Mutations in a minibinder against a Leptospira hydrolase

The target is a hydrolase from Leptospira.

Target sequence: MSEIKTSFLKNGEREYKYLSLGNGKKLIFFFHGFPDDAGSMKELMEIFSKKDFTCIAPFMRGYSPGSNVPFSGTVSIAELAGDLKFIVESLKSVYNPETTIVLGHDWGAIASYAFSNLSPGIIDTLVALSVPPIPTYLKNLLVYPSQIVRSWYILFFQIRAGIPEAALLKNDLLRRLWEDWSPGWKIPEERFREVFENLKVHENLITALGYYRGLLTPGNFALWNSSRELVFHKISVPTLILAGEKDECISTSVYKGLELEFYSRVSFQVIDKAGHFLHLEAPERVAKEIFRFIKL

Starting binder sequence: RRDDDDDDDDRRKLRKRAKKLQKRFIPVMKKLIKYLRDPDGDDEEELIEILKELIRIMVKLVKVIFKLIFKDDDDRRR

Structure prediction before any mutation:
């Protein structure tokens, strides 16, 4: 049995930490979201490593030392797509795989949708967990206004002066997001503690919040506009989208019409009895749906 | 007691305010979506004005809805 390894990639001054497992001929990347980190992908990595996959779980920008250089208060989707492009291309050149899959959860999914348009043809399959394409989400806000309330945290994270940071670290908001977004789920306490300790690092937390701040406050308009172009371009890679039935962060109702954002084959499935954290709540069911989609 | 009647009036006023805010929200969100889908759209000033208006409406709407939820919790305790 191979063991999970920790490795690093450098792109100039920026350093990306990633977990790896397996030595299969197929390559799969697992990009995590917020509030989370790459350690939450270990169960999926173990499942896939037994199916002739080499598994890579990168820490997103702001979730590992040296990953936010130069340090900034905002992060654009274009910058995240560029991170994924660098990581995927670098490791494809190392492993020379027969097939490449990218899976993203939450912000990792948002980044992965945009990445697929930044680098068309570089991966064979996209898997998105717990978030529809942004254009689909925005359109459905017109019809399902209750989603505005579920997305209250997006507005809250725009507040500066350390208020969201204190709420997350000192006022238990981080735990409440895990509990509230997946109601009825007994959160894995050790996994949560590891995520908390990682986000407790000041630069990490500011950068993670910077993802949200970059959505509504263009720090660099050229990068914001590049992000818009990547986000609103229809997707050409075969895509599987999975949502939790009980997800209280992103309602399944706001996935309606998602097929309009694709030129390619797209499939949407709802995972019964699971919430926002599908990769932790139902890793075997997630893997099963992916194997079905890729005909493995 | 008259507390129930006052709460019903307050809740009704909050629901009316939420509906009014939702009516304002729809055209601003449509304007944003149109801007975002326009391949020639690159007017930063226009984008900022749309986002400011959208954020203003969303903040007010979230506040009204939280007040409605808070009043429902108070009623259940009685």
């Amino acid at each position: 049995m191979s063991e999970i390894k920790t490795s690093f990639l450098k792109n100039g001054e920026r350093e990306y930490k990633y977990l790896s497992l397996g030595n299969g001929k197929k390559l799969i990347f697992f990009f995590h979201g917020f509030p989370d980190d790459a350690g939450s992908m270990k169960e999926l990595m173990e499942i896939f490593s037994k199916k002739d996959f080499t598994c890579i779980a990168p820490f997103m920008r702001g979730y590992s030392p040296g990953s936010n250089v130069p340090f900034s208060g905002t992060v654009s989707i274009a910058e995240l797509a560029g991170d994924l492009k660098f990581i995927v291309e670098s490791l494809k050149s190392v492993y020379n795989p027969e097939t490449t899959i990218v899976l993203g959860h939450d912000w990792g999914a948002i980044a992965s949708y945009a990445f697929s348009n930044l680098s068309p043809g570089i991966i064979d399959t996209l898997v998105a967990l717990s978030v529809p394409p942004i254009p689909t989400y925005l359109k459905n806000l017109l019809v399902y206004p209750s989603q505005i309330v579920r997305s209250w945290y997006i507005l809250f994270f725009q507040i500066r002066a350390g208020i969201p940071e204190a709420a997350l670290l000192k006022n238990d908001l981080l735990r409440r997001l895990w509990e509230d977004w997946s109601p009825g789920w007994k959160i894995p306490e050790e996994r949560f503690r590891e995520v908390f300790e990682n986000l407790k690092v000041h630069e990490n937390l500011i950068t993670a919040l910077g993802y949200y701040r970059g959505l509504l406050t263009p720090g660099n308009f050229a990068l914001w506009n590049s992000s818009r172009e990547l986000v609103f371009h229809k997707i050409s890679v075969p895509t599987l989208i999975l949502a939790g039935e009980k997800d209280e962060c992103i309602s399944t109702s706001v996935y309606k019409g998602l097929e309009l954002e694709f030129y390619s084959r797209v499939s949407f499935q709802v995972i019964d009895k699971a919430g926002h954290f599908l990769h932790l709540e139902a890793p075997e069911r997630v893997a099963k749906e992916i194997f079905r989609f890729i005909k493995l | 007691r008259r507390d129930d009647d006052d709460d019903d009036d307050d809740r009704r006023k909050l629901r009316k305010r939420a509906k009014k805010l939702q009516k304002r929200f729809i055209p601003v969100m449509k304007k944003l979506i149109k801007y975002l889908r326009d391949p020639d759209g690159d007017d930063e000033e226009e984008l900022i004005e749309i986002l400011k208006e959208l954020i203003r409406i969303m903040v007010k709407l979230v506040k009204v809805i939280f007040k409605l939820i808070f009043k429902d919790d108070d009623d259940r305790r009685r």

All structures and effects described here come from computer prediction, not from measurement.

Once p.Glu44Trp, p.Leu51Asn and p.Phe66Trp are made in the binder's second helix, the predicted interaction with the target is severely undermined. In the starting design, Glu44 lies against target Phe221, Leu51 against target Leu216 and Pro218, and Phe66 grazes target Trp152. The variant cannot be placed reliably on the target. Two bulky indoles and a polar amide on a greasy patch are all possible causes. The starting sequence remains the working design.

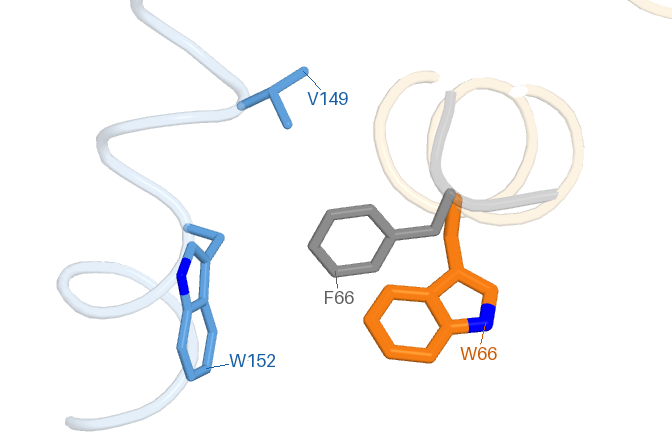
p.Phe66Trp near target Val149 and Trp152, with the variant laid onto the earlier pose; in close-ups the old side chain is gray, the new one orange and target residues blue. Each close-up shows one of several predicted models, with close polar atoms joined by dashes; the discussion ignores those that don't recur across predictions.

Variant p.Leu61Arg has lower predicted affinity than the working design. Leu61, in the second helix, only brushes target Ile148, yet with arginine there the binding arrangement becomes uncertain. A long, charged side chain probably suits this nonpolar spot poorly. Leucine stays.

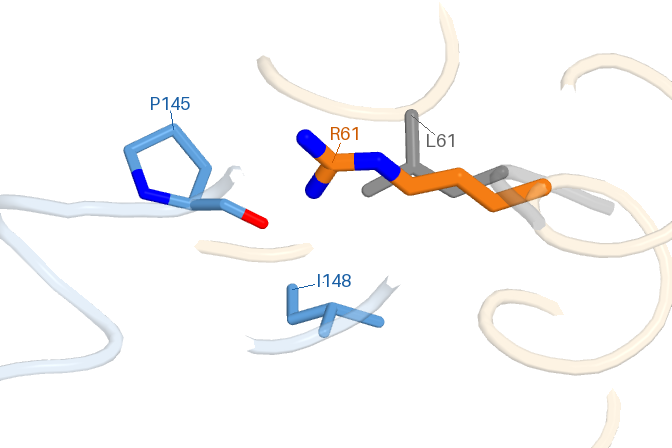
p.Leu61Arg near target Pro145 and Ile148.

For predicted binding, p.Gly41Ser is beneficial. Position 41 sits in the loop between the binder's helices, and its backbone hydrogen-bonds to target Arg228 with either residue. Binder Tyr35 now adds another backbone bond to that arginine. Serine is less flexible than glycine and may steady the turn in a shape that offers its backbone to Arg228. The mutation enters the working design.

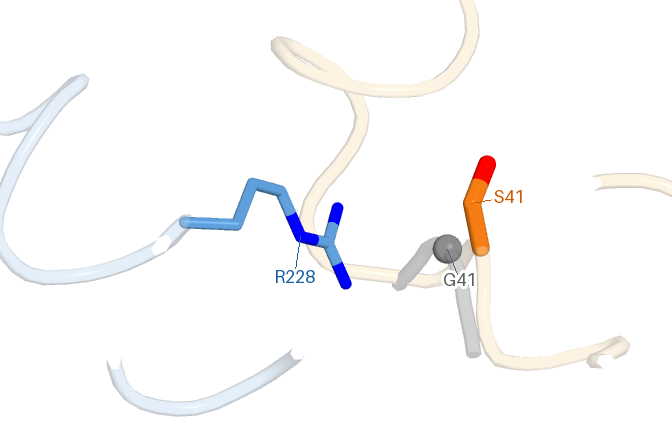
p.Gly41Ser beside target Arg228.

Introducing p.Leu36Phe, p.Met58Lys and p.Leu61Met sharply lowers predicted affinity. Leu36, near the end of the first helix, nestles among target Trp224, Arg228 and Phe232 and bonds to Arg228 through its backbone. Met58 rests on target Leu155, and Leu61 on target Ile148. No dependable placement emerges for the variant. The ring may crowd position 36, or the lysine charge may sit badly beside a leucine, but the effects cannot be separated. None is kept.

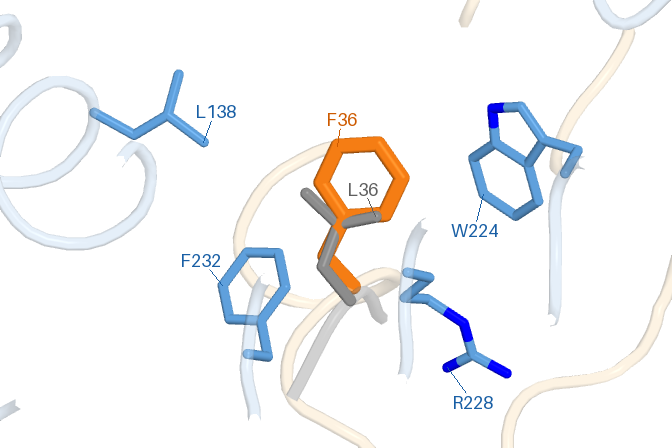
p.Leu36Phe among target Leu138, Trp224, Arg228 and Phe232.

As far as modelled binding goes, p.Leu32Tyr with p.Ile69Arg is beneficial. Neither original residue touches the target consistently. Tyr32, in the first helix, now just reaches target Leu138, Leu215 and Trp224, while Arg69, in the second, skims target Val149. Binder Tyr35 gains contact with target Trp224 and Met58 with target Ile148, though Val62 loses target Leu155. The longer aromatic side chain plausibly helps fill a hydrophobic gap, but either mutation could be responsible. Both are carried forward.

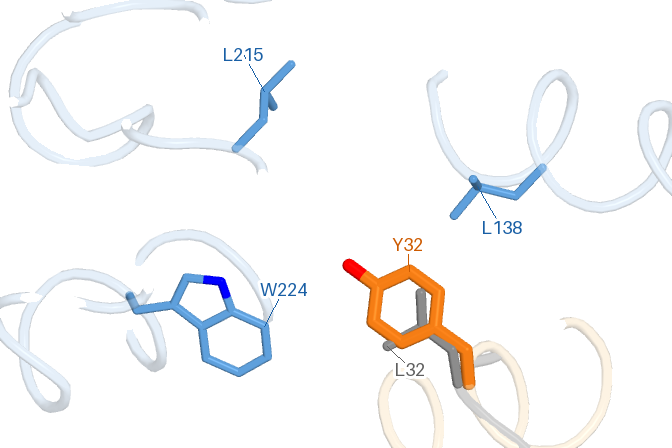
p.Leu32Tyr near target Leu138, Leu215 and Trp224.

Once p.Phe25Met is made, the predicted interaction is greatly weakened. Phe25, in the first helix, spans target Leu141 and Ile148, whereas methionine reaches only Ile148. Binder Met29 also loses target Leu138, and Leu36 loses its backbone bond to target Arg228. New contacts from binder Ile33 and Met58 to target Leu142 and Leu216, respectively, do not compensate. Hydrophobicity alone seems insufficient here: the broad, rigid ring probably helps seat the whole helix. Phe25 is retained.

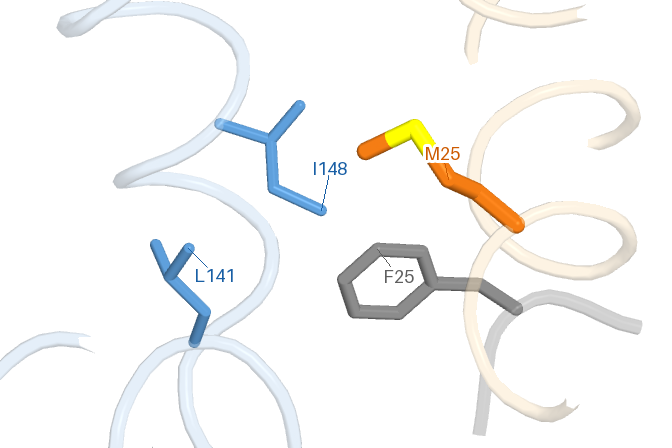
p.Phe25Met beside target Leu141 and Ile148.

Variant p.Leu47Ile has a predicted affinity similar to that of the working design. Leu47, early in the second helix, meets target Pro218, Phe221 and Trp224. Isoleucine keeps only Trp224, while binder Tyr32 settles against target Leu138. That gain may offset the losses, or a similarly sized aliphatic residue may simply suffice. The mutation is not adopted.

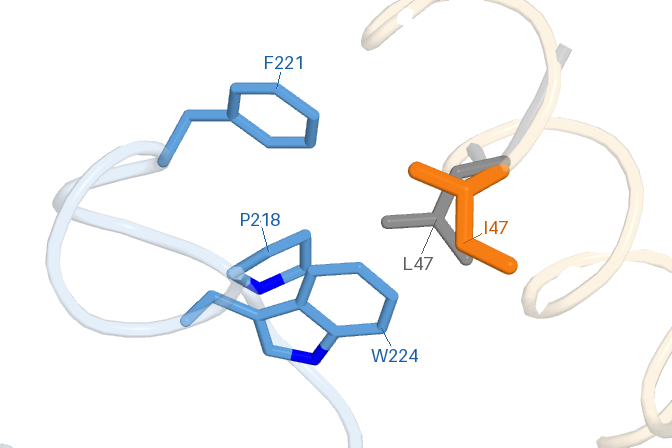
p.Leu47Ile near target Pro218, Phe221 and Trp224.

For predicted binding, p.Leu36Phe together with p.Val62Asn is very harmful. Leu36 holds its place among target Trp224, Arg228 and Phe232 in the working design, and Val62, in the second helix, contacts target Ile148 and Trp152. The variant's position on the target is unresolved. Phe36 has now appeared in two large losses, which suggests crowding, although an asparagine amide facing two nonpolar residues could also explain this one. Both mutations are dropped.

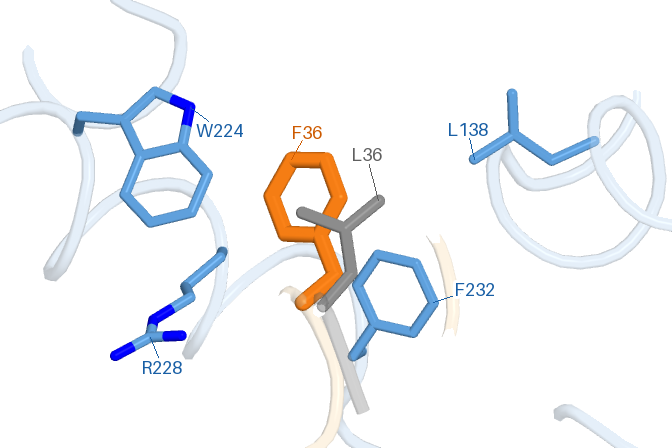
p.Leu36Phe with target Leu138, Trp224, Arg228 and Phe232.

Introducing p.Asp38Gln, p.Ser41Glu and p.Leu47Trp reduces expected affinity by a wide margin. The loop residues Asp38 and Ser41 both make backbone hydrogen bonds to target Arg228. Afterwards, Gln38 has no stable contact and Glu41 merely brushes target Phe221. Trp47 keeps leucine's partners, target Pro218, Phe221 and Trp224, and binder Pro39 and Ile33 gain contacts with target Arg228 and Leu142, respectively. The lost bonds suggest a reshaped loop, since side chains influence where the backbone points, though the bulk of tryptophan may contribute. The working design is unchanged.

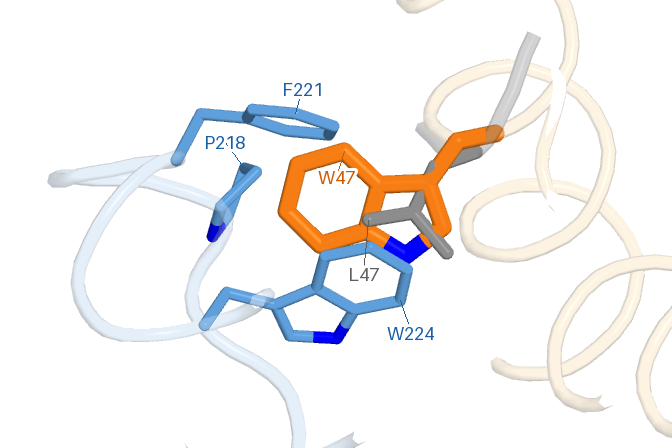
p.Leu47Trp against target Pro218, Phe221 and Trp224.

As far as predicted binding goes, p.Asp42Ile with p.Phe66Tyr is strongly detrimental. Asp42, in the loop, lightly touches target Phe221, a contact that isoleucine loses. Tyr66 lies against target Trp152 just as Phe66 does, but the binder as a whole shifts. Despite some new contacts, Gln22 leaves target Pro145, Leu36 leaves target Trp224, and Asp38 loses its bond to target Arg228. A branched hydrophobic residue may distort the loop, or the added hydroxyl may displace the helix. Neither is kept.

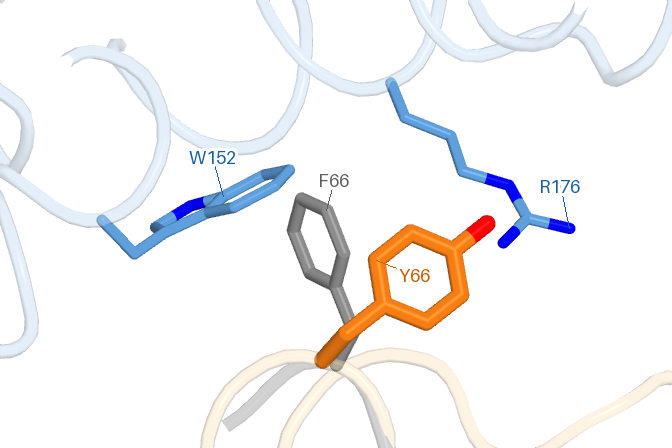
p.Phe66Tyr near target Trp152 and Arg176, with the old binder laid onto the new pose.

Once p.Tyr32Met, p.Ile33Leu and p.Leu61His are made, the modelled interaction is much weaker. Met32 loses tyrosine's light contacts with target Leu138, Leu215 and Trp224, and binder Tyr35 comes away from Trp224. Leu33 keeps target Leu138 and adds Leu142. His61 only skims target Pro145, Ile148 and Val149, where leucine sat firmly on Ile148. The result fits a preference for a ring at 32 and a nonpolar residue at 61, without isolating either. All three are discarded.

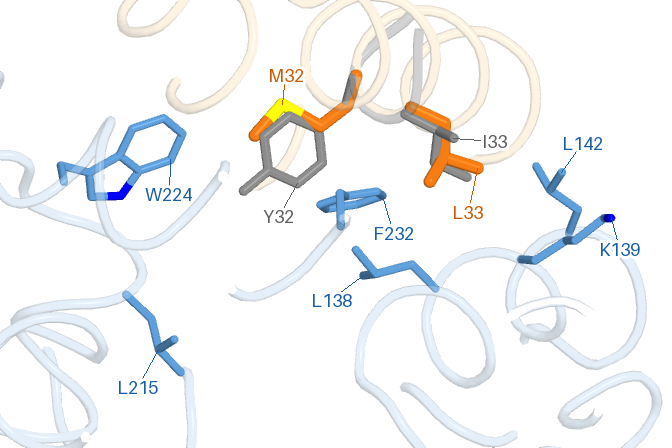
p.Ile33Leu and p.Tyr32Met near target Leu138, Lys139, Leu142, Leu215, Trp224 and Phe232.

Variant p.Ala18Leu has lower computed affinity than the working design. Ala18, in the first helix, makes no regular contact with the target, while leucine reaches target Val149. An added hydrophobic contact would ordinarily be expected to help, so the contacts do not explain the loss. Alanine stays.

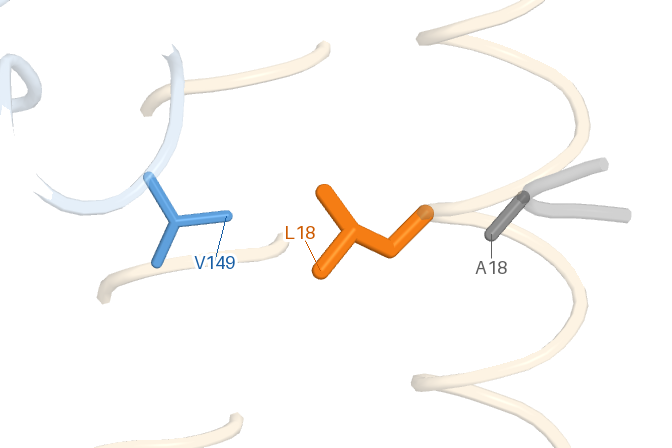
p.Ala18Leu beside target Val149.

For predicted binding, the combination of p.Arg24Glu, p.Leu36Ala and p.Arg37Tyr in the first helix is beneficial. Position 24 stays clear of the target with either residue. Ala36 gives up side-chain contact with target Trp224 and Arg228 but keeps Phe232 and the backbone bond to Arg228. Arg37 lies on target Phe232 and forms a salt bridge with target Glu261; Tyr37 keeps Phe232, leans on target Lys139, and hydrogen-bonds to both Lys139 and Glu261.

Meanwhile, binder Tyr32 closes onto target Leu138 and Trp224, and Pro39 gains a backbone bond to target Arg228, although Leu47 loses target Pro218. Tyrosine seems suited to this mixed surface because it offers both a ring and a hydroxyl that can donate and accept hydrogen bonds. The smaller alanine may let its neighbours approach. Credit belongs to the set, and all three join the working design.

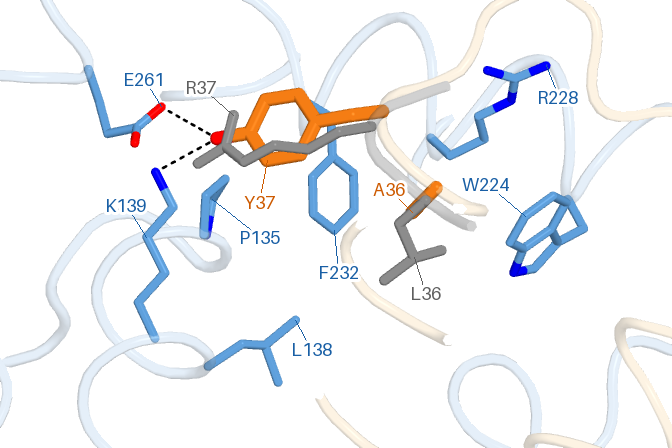
p.Arg37Tyr and p.Leu36Ala among target Pro135, Leu138, Lys139, Trp224, Arg228, Phe232 and Glu261.

Introducing p.Gln22Ile, p.Asp42Asn and p.Met58Gly leaves predicted affinity about the same. Gln22 rests on target Pro145, whereas Ile22 only grazes Pro145, Ile148 and Val149. Asn42 keeps aspartate's faint contact with target Phe221. Gly58 loses methionine's hold on target Ile148 and scarcely reaches Leu155. Binder Phe25 trades target Leu141 for Leu155, perhaps covering for the missing side chain, and Tyr32 gains a hydrogen bond to target Trp224 while Pro39 loses its bond to Arg228. The changes appear to balance, and none is adopted.

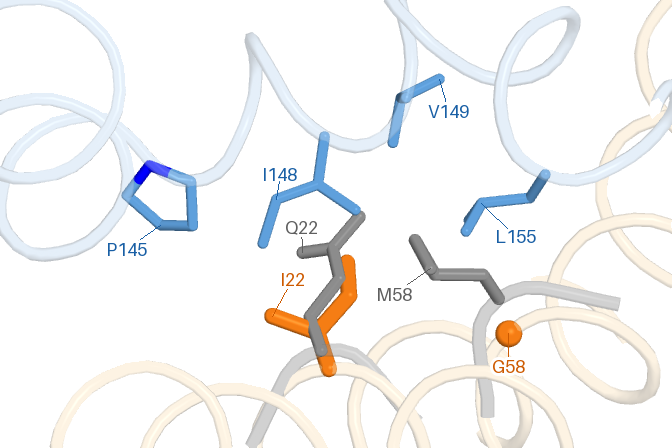
p.Gln22Ile and p.Met58Gly near target Pro145, Ile148, Val149 and Leu155, with the old binder laid onto the new pose.

As far as expected binding goes, p.Tyr35Phe with p.Met58Gly is neutral. Phe35 lies against target Trp224 as tyrosine does, suggesting that the hydroxyl is dispensable. Gly58 again gives up most of methionine's contact, and binder Phe25 again moves from target Leu141 to Leu155. The repeat supports the idea that the interface can rearrange around a gap at 58. The working design stays as it is.

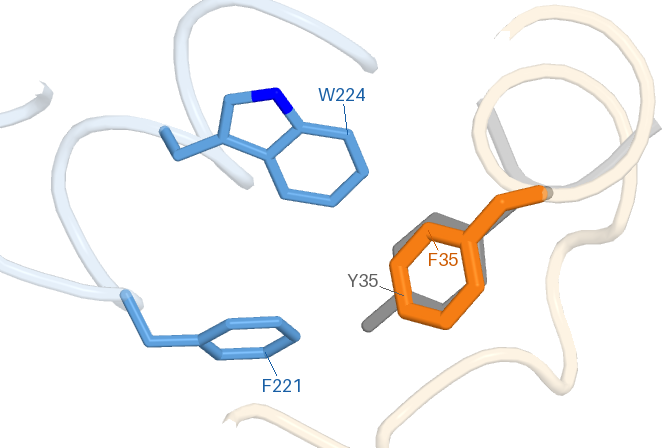
p.Tyr35Phe near target Phe221 and Trp224.

Once p.Leu51Glu and p.Val62Leu are made, the predicted interaction is roughly preserved. Glu51 keeps target Pro218 but loses Leu216. Leu62 keeps target Trp152 and exchanges Ile148 for Leu155 and Phe156. Binder Tyr32 gains a hydrogen bond to target Trp224, while Pro39 loses its bond to Arg228. Wider hydrophobic coverage at 62 may offset a cost at 51, or both mutations may matter little. Neither is carried forward.

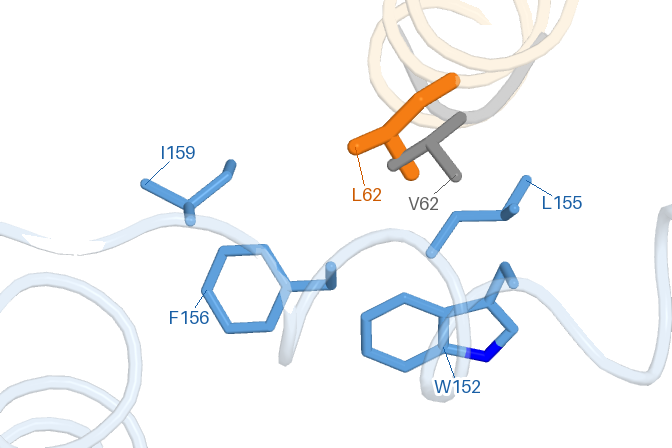
p.Val62Leu near target Trp152, Leu155, Phe156 and Ile159, with the old binder laid onto the new pose.

The best design overall carries p.Arg24Glu, p.Leu32Tyr, p.Leu36Ala, p.Arg37Tyr, p.Gly41Ser and p.Ile69Arg. It is predicted to bind far better than the starting design, with a confidently modelled interface.

Final binder sequence: RRDDDDDDDDRRKLRKRAKKLQKEFIPVMKKYIKYAYDPDSDDEEELIEILKELIRIMVKLVKVIFKLRFKDDDDRRR

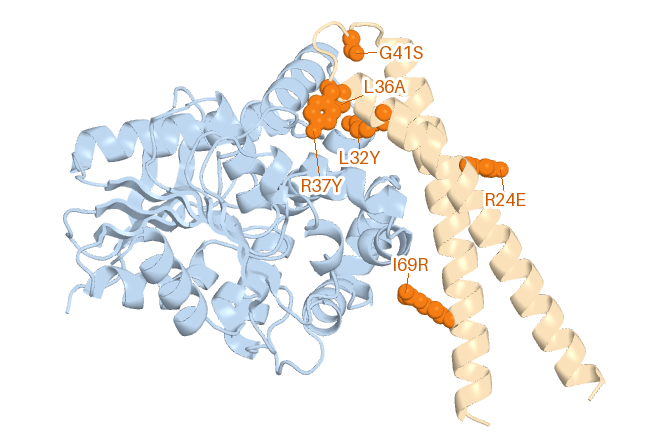
The whole final complex, with the target pale blue, the binder pale orange and side chains that differ from the start as orange spheres.

Against this target, the predictions favor two helices with largely hydrophobic faces, joined by a loop that presents its backbone to target Arg228. On the first helix, they favor phenylalanine at 25 for target Leu141 and Ile148, nonpolar residues at 26, 29 and 33 along target Leu138 and Leu142, and rings at 32 and 35 against target Trp224. Alanine at 36 and tyrosine at 37 suit the region of target Lys139, Phe232 and Glu261, though they are tested only as part of a set. Binder positions 36, 38, 39 and 41 supply the backbone bonds to Arg228, with serine preferred over glycine at 41.

On the second helix, the predictions favor a medium aliphatic residue at 47 near target Phe221 and Trp224, and nonpolar residues at 61, 62, 65 and 66 over target Ile148, Val149 and Trp152. Positions 51 and 58 appear more tolerant. The clearest substitutions to avoid, each tested alone, are methionine at 25, arginine at 61 and leucine at 18. Phenylalanine at 36, larger rings at 66 and loop changes that cost bonds to target Arg228 also look unfavorable, although that evidence comes only from combined mutations.